The target is a class I SAM-dependent DNA methyltransferase from Solirubrobacterales, possibly just one domain of it.

Target sequence: MSAPDFEARYRADPDPWSTATSPYEQEKRERSLAACGPGPFRRAVDLGCGTGALAAGLAPRCRELLALDAARSAVAVARDALREHPGARAHVATLPRDLPDGSFDLVVAAELLYYLPGRSLTAVLAWLDGALAPGGRVLAVHWAGSAPDLLHDADTVHEAILARPGLRSVLTHRGDRYRLDLLESP

Starting minibinder: DEELEDYIEDLVLLLVVLIRAIQYFIKAVKNGSSDSKIEDIFDRIKRLIKNIRAAIKAIIEAYKKQQ

In silico complex, binder last:
């Protein structure tokens, strides 16, 4: 199975999920930011950043923030959203090929993992084992609904992360609308 | 075949998640958790079994395409 064509979606509508105006998206973003904590984070990455709404909220807490997305049109919007944060940058990246090197004290995977086919998902999870600094954190947030372009459901990808032996669960939120887990590398 | 390898990796991941769900179910029963909590875990197990069956079918079909 293939990942959806997100570039076509972002070309047609620069905010196809209404992340700027949706009360659901706003509440989910606020809970995600609260779960991450106040920082400061030395180096954070947002995998699949979309329009950059969550990344923009994180950027004031980060010395360096990488916001990554495969869609050029989404990255253009994210760059604009991050323009006033000199430590934050948005880049076009196809995962797992373009997974960044080095260590992070925060990794965010919001609305991403359940779009990845099996080898790609496995590779991202394996990368995570080596990408976290000691005490580094992973935030995972996924809509709990169902759609034809989702290759997995939220619970499946969240339980797959929780199965990583080097990660410990810090916080779980299971709502009707989305699942959130915060994990920590010891 | 990359498609076949994707389906195999999906199956492996689903099996790991199924084992975790079964462990949660057993723990919830032993701890006397509420009926609704036990039912929610069981519903997750049922969905996982359905998805595992679908992954196995996809592997078989992808393997046949290679022949």
């Amino acid at each position: 199975m293939s990942a959806p064509d997100f570039e076509a979606r972002y070309r047609a509508d620069p905010d196809p999920w209404s992340t700027a105006t949706s009360p659901y998206e706003q509440e989910k973003r606020e809970r995600s930011l609260a779960a991450c904590g106040p920082g400061p984070f030395r180096r954070a990455v947002d995998l699949g950043c979309g329009t950059g709404a969550l990344a923009a909220g994180l950027a004031p807490r980060c010395r360096e923030l990488l916001a990554l997305d495969a869609a050029r049109s989404a990255v253009a919007v994210a760059r604009d959203a991050l323009r006033e944060h000199p430590g934050a940058r948005a880049h076009v990246a196809t995962l797992p090929r373009d997974l960044p090197d080095g260590s992070f004290d925060l990794v965010v995977a919001a609305e991403l993992l359940y779009y990845l086919p099996g080898r790609s998902l496995t590779a991202v999870l394996a990368w995570l084992d080596g990408a976290l600094a000691p005490g580094g954190r992973v935030l995972a947030v996924h809509w709990a609904g169902s759609a034809p372009d989702l290759l997995h459901d939220a619970d499946t990808v969240h339980e797959a992360i929780l199965a990583r032996p080097g990660l410990r669960s810090v916080l779980t939120h299971r709502g009707d609308r989305y699942r959130l887990d915060l994990l920590e590398s010891p | 075949d990359e498609e076949l390898e994707d389906y195999i990796e999906d199956l492996v991941l689903l099996l790991v998640v199924l084992i975790r769900a079964i462990q949660y179910f057993i723990k919830a029963v032993k701890n006397g958790s509420s009926d609704s909590k036990i039912e929610d875990i069981f519903d997750r197990i049922k969905r996982l079994i359905k998805n595992i069956r679908a992954a196995i079918k996809a592997i078989i079909e992808a393997y046949k395409k290679q022949q």

Every structure and binding effect described here is computed, and none is measured.

Round one makes three substitutions in the binder's first helix: D6T, L13V and R20N. The predicted verdict is strongly destabilizing for binding. In the starting design, D6 holds target R119 by a salt bridge and a backbone hydrogen bond, L13 rests on target L121 and A160, and R20 pairs with target E159. The variant has no reliable pose, so we can only suspect that removing two charges and shortening the leucine takes away too much.

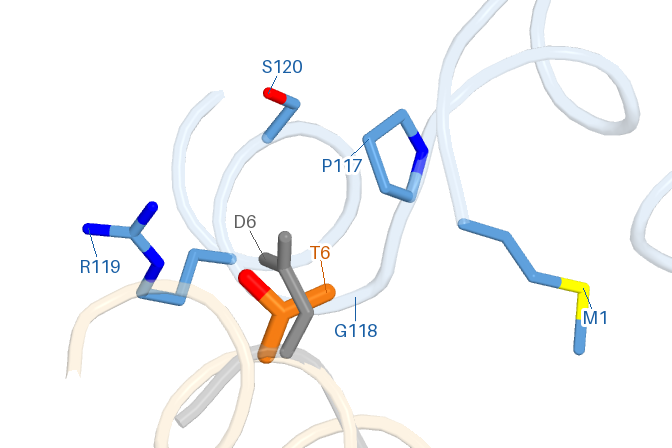
D6T near target P117, G118 and R119, with the variant laid onto the earlier pose: old side chain gray, new one orange, target residues blue. In every panel, a dashed line is a polar contact in that particular model; the text counts only contacts that most of the models share.

Round two returns to the starting design and tries E9W with D10S. Predicted affinity stands far below that of the best design so far. Binder E9 hydrogen-bonds to target T122, and D10 to the backbone of target G118. A bulky ring and a short hydroxyl may be poor stand-ins for these acids, but again no dependable pose emerges.

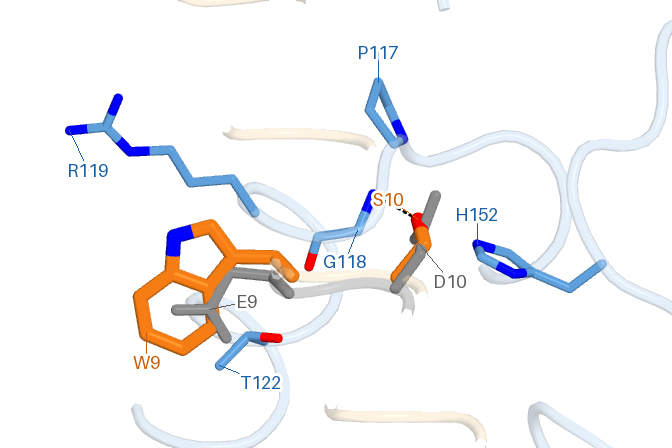
E9W and D10S beside target G118, R119 and T122.

Round three brings L13I and, on the second helix, N51K. It would seem that these leave predicted affinity higher. The isoleucine keeps its contact with target L121, though not A160. Where N51 only grazed target D153, the longer, positive lysine forms a salt bridge, and binder R20 adds a hydrogen bond to the backbone of target L162. We cannot divide the credit, and both substitutions carry forward.

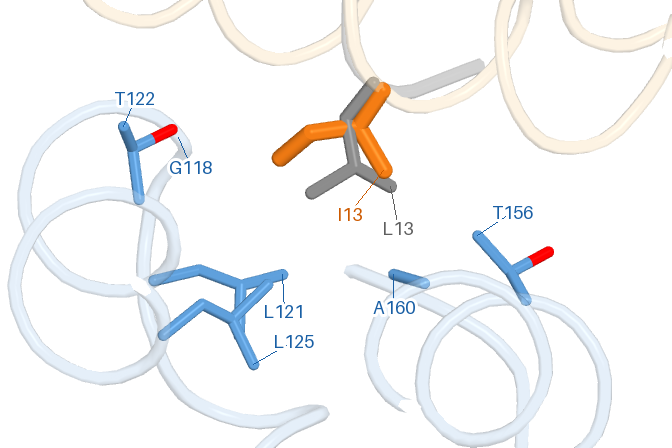
L13I among target G118, L121, T122 and A160.

In round four the substitutions are E5G, R20A and Y24E, and the model judges them destabilizing for binding. Glycine gives up the salt bridge to target R119. Alanine loses the salt bridge to target E159 and the backbone hydrogen bonds to E159 and L162. The new glutamate abandons the tyrosine's contact with E159, perhaps repelled by the like charge. Any of these could contribute.

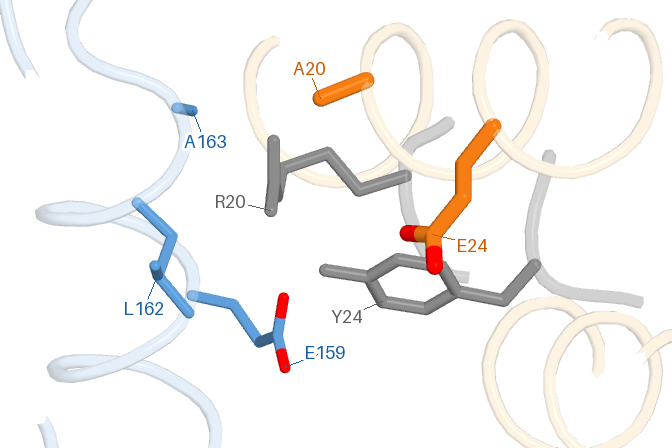
R20A and Y24E opposite target E159, L162 and A163.

Round five combines D6E, R20Y and Y24V. Computed affinity falls far short of the best design so far. Binder E6 preserves the bonds to target R119. Y20 lies against target E159, L162 and A163 but makes none of arginine's polar bonds, and V24 has no lasting target contact. That suggests covering this patch is no substitute for bonding to it.

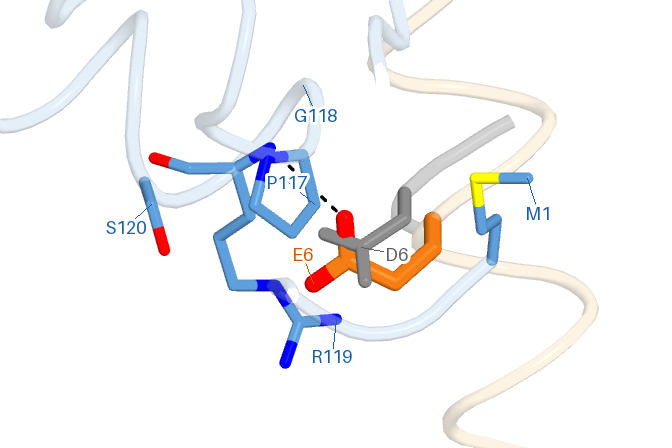
D6E next to target P117, G118 and R119.

For round six we have E5Y, E9F and I13S, which appear to leave affinity much lower in the prediction. Two binder acids near target R119 become aromatic rings, and the hydrophobic partner of target L121 becomes small and polar. Both kinds of change look unsuited to their surroundings, though without a trustworthy pose that remains an inference.

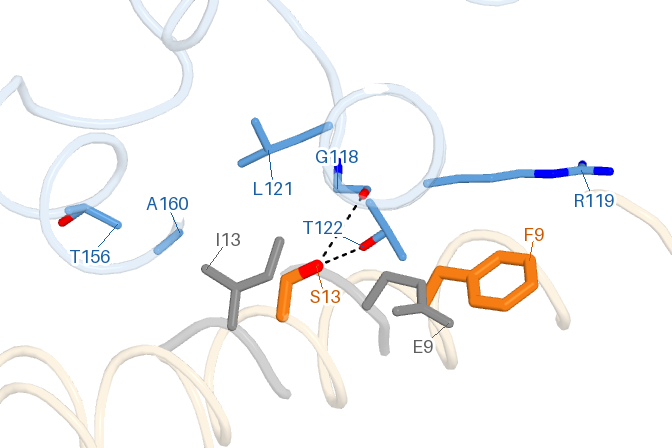
E9F and I13S near target R119, L121 and T122.

Round seven introduces D10T, R44F and I56L. The computed verdict is stabilizing for binding. Binder R44 sat near a like charge, target R174. Phenylalanine removes that repulsion and lies across target D155, T156 and E159, while binder R47 now forms salt bridges with target D153 and D155. T10 loses the hydrogen bond to target G118, L56 stays clear of the target, and binder K51 lets go of D153. F44 is a tempting explanation, but it is not tested alone. All three carry forward.

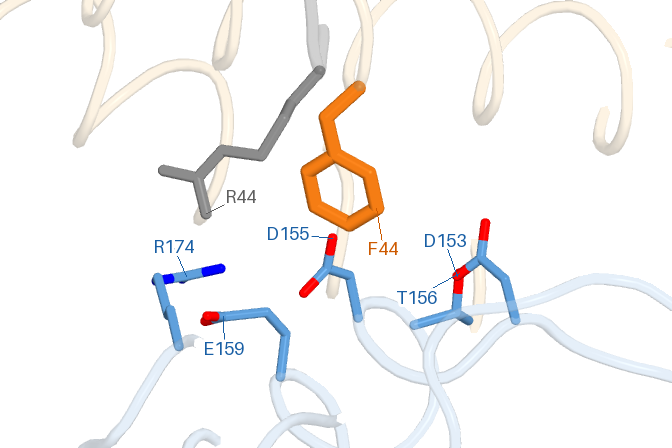
R44F beside target D155, T156, E159 and R174.

Round eight tests D6N with I49L. Predicted affinity stands about level with the best design so far. Asparagine, similar in shape to aspartate, keeps the packing and backbone hydrogen bond at target R119, so the charge seems dispensable in this background. Binder position 49 makes no regular target contact either way. Neither substitution is kept.

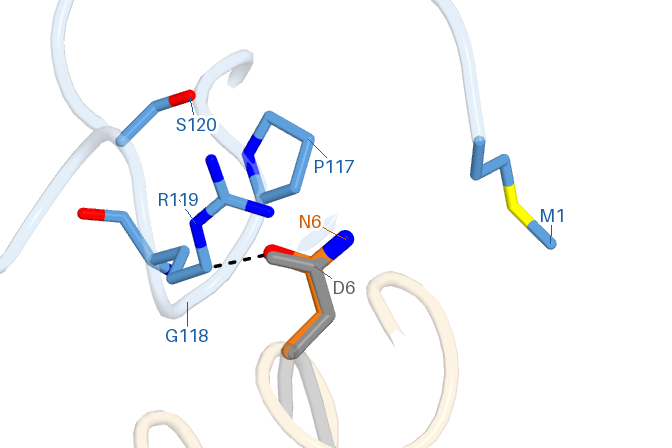
D6N alongside target P117, G118 and R119.

Round nine pairs E5D with T10R, and it would seem that modelled affinity ends up lower. The shorter D5 still leans on target R119, and R10 packs against target H152, which threonine only brushed. The contacts do not explain the decline, although adding a positive charge near R119 could be unfavorable.

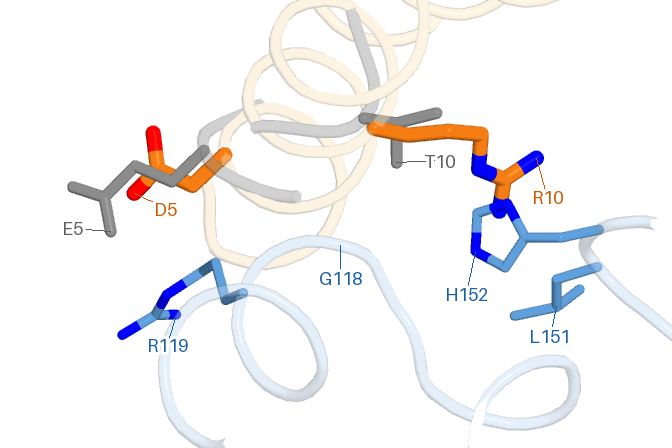
T10R and E5D near target G118, R119 and H152.

Round ten tries D6N again, now with I19D. The prediction is roughly neutral for binding. N6 once more hydrogen-bonds to the backbone of target R119, and also touches target P117. Binder position 19 is off the interface, which may be why it tolerates a charge. The best design so far stays unchanged.

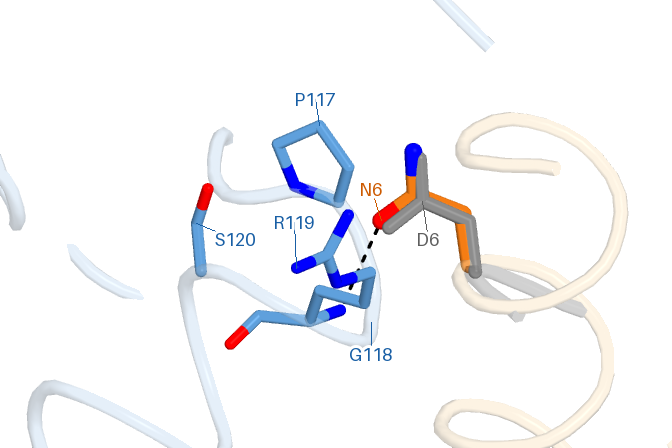
D6N with target P117, G118, R119 and S120.

Round eleven makes D6Y and T10N. Affinity is computed to lie far below that of the best design so far. N10 gains a hydrogen bond to the backbone of target G118, but Y6 packs only on target P117 and loses the bond to R119. Binder E2 and E5 also leave R119, and E9 trades its hydrogen bond to target T122 for a salt bridge with R119. The large ring may be upsetting this whole cluster.

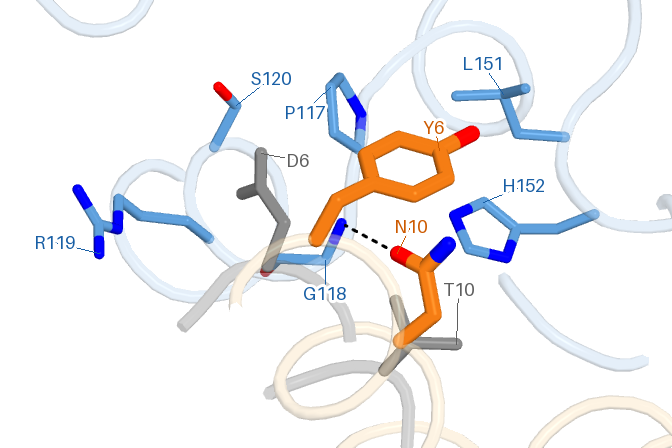
D6Y and T10N near target P117, G118, R119 and H152.

Round twelve gives us Y24L, K27E and F42Y, which seem to leave predicted affinity about where it was. Leucine loses the tyrosine's hydrogen bond to target E159 and hardly reaches that residue, while binder positions 27 and 42 remain off the interface. So that hydrogen bond appears expendable, and the earlier setbacks involving position 24 may owe more to the accompanying substitutions. None of the three is retained.

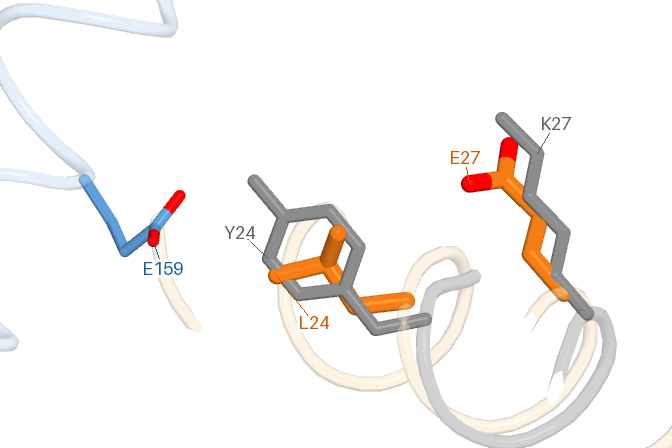
Y24L and K27E, with target E159.

In round thirteen we take E5Y, V17N and Y24N. The modelled verdict is strongly destabilizing for binding. Y5 still contacts target R119, and N24 only skims target E159. Binder V17 nestled against target T156, E159 and A160; asparagine instead hydrogen-bonds to the backbone of T156 and A160. Those new bonds may not repay the cost of shielding a polar group from water.

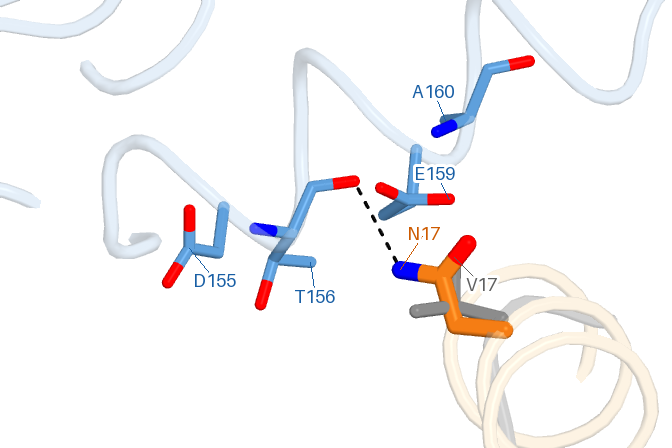
V17N against target T156, E159 and A160.

Round fourteen combines E9W and V17S. Expected affinity drops far beneath the best design so far. Tryptophan packs on target G118, R119 and T122 but loses the hydrogen bond to T122. Serine bonds to the backbone of target T156 while giving up valine's packing on E159 and A160, and binder Y24 leaves E159 too. Both substitutions plausibly cost something.

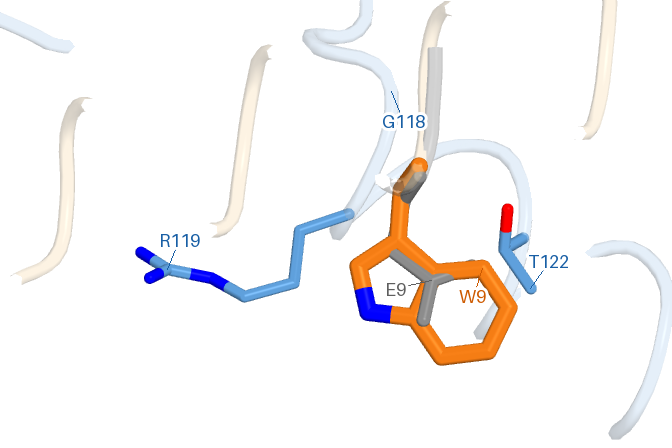
E9W beside target G118, R119 and T122.

Round fifteen applies V17K and R20S, and it would seem that predicted affinity comes out much lower. A long, charged lysine replaces the compact valine, and serine is presumably too short to reproduce arginine's bonds to target E159. No convincing pose results, so a nearby lysine apparently cannot make up for those losses.

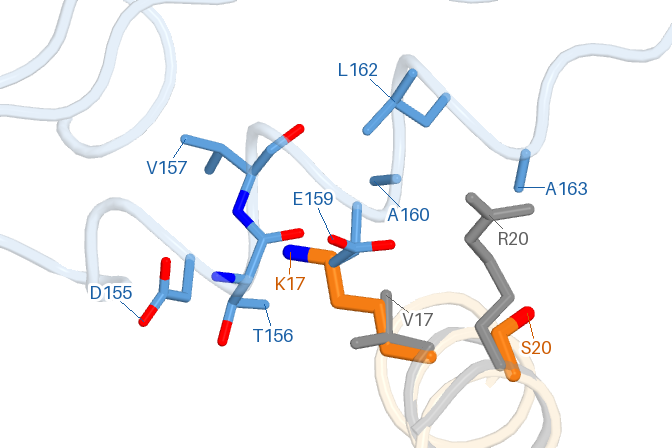
V17K and R20S near target T156, E159, A160 and A163, with the variant laid onto the earlier pose.

Round sixteen has E5A, D6S and Y24F. The calculation calls them strongly destabilizing for binding. A5 still touches target R119, and S6 hydrogen-bonds to the backbone of target G118 and R119 but no longer packs there. F24 loses the bond to target E159, as the tolerated leucine did. Removing two acids beside R119 may matter more, though the contacts hardly account for so large a fall.

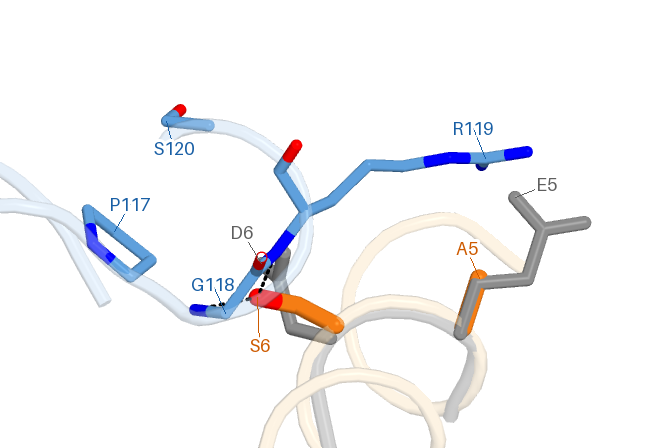
D6S and E5A near target P117, G118 and R119.

Round seventeen tests E9G with R53G. Predicted affinity sits below that of the best design so far. Without its side chain, binder position 9 loses the hydrogen bond to target T122 and most of its packing. Position 53 has no persistent target contact, but glycine tends to loosen helices, so either substitution could be responsible.

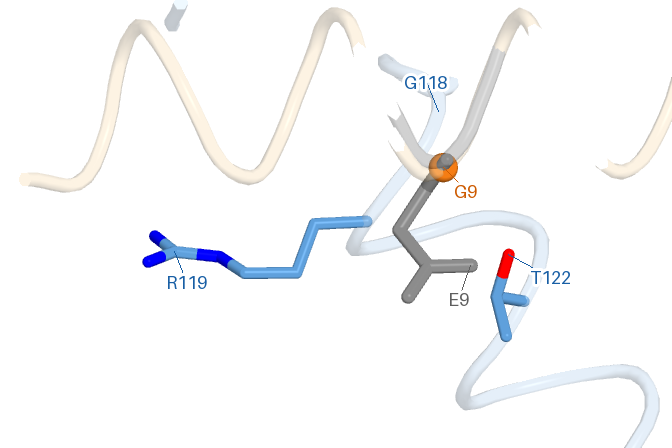
E9G near target G118, R119 and T122.

Round eighteen makes L14I and F44M, which appear to leave computed affinity lower. I14 loses leucine's faint contact with target T156. Methionine packs only on target D155, where phenylalanine also covered T156 and E159, and the return of binder K51's salt bridge to target D153 does not compensate. A broad ring probably suits this surface better than a flexible chain.

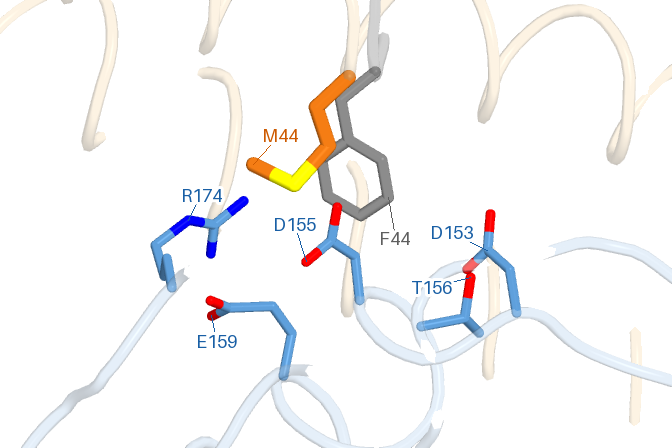
F44M beside target D155, T156 and E159.

The best design overall is therefore the one from round seven, carrying D10T, L13I, R44F, N51K and I56L. It is predicted to bind far better than the starting design, with a confidently modelled interface.

Final sequence: DEELEDYIETLVILLVVLIRAIQYFIKAVKNGSSDSKIEDIFDFIKRLIKKIRAALKAIIEAYKKQQ

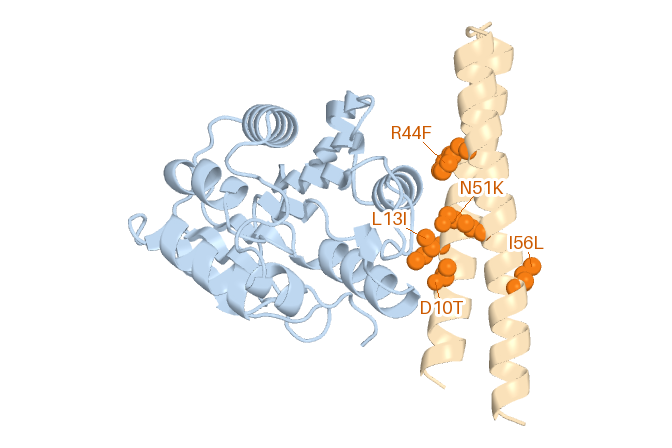
The final complex, target pale blue and binder pale orange, with side chains that differ from the start as orange spheres.

So what does this target want? Since substitutions always came in groups, these preferences are inferred. Around target G118, R119 and T122, the predictions favor glutamate at binder positions 5 and 9, the latter hydrogen-bonding to T122, and aspartate or asparagine at 6 to engage the backbone of R119. In the middle they favor hydrophobic side chains: isoleucine at 13 against target L121, and valine at 17 against target T156 and A160.

Along the target's acidic stretch, the predictions favor arginine at binder position 20 for E159, phenylalanine at 44 across D155, T156 and E159, and arginine at 47 for D153 and D155. Position 24 accepts tyrosine or leucine. They disfavor aromatic rings at 5, 6 and 9, polar or charged residues at 17, and every replacement tried for R20.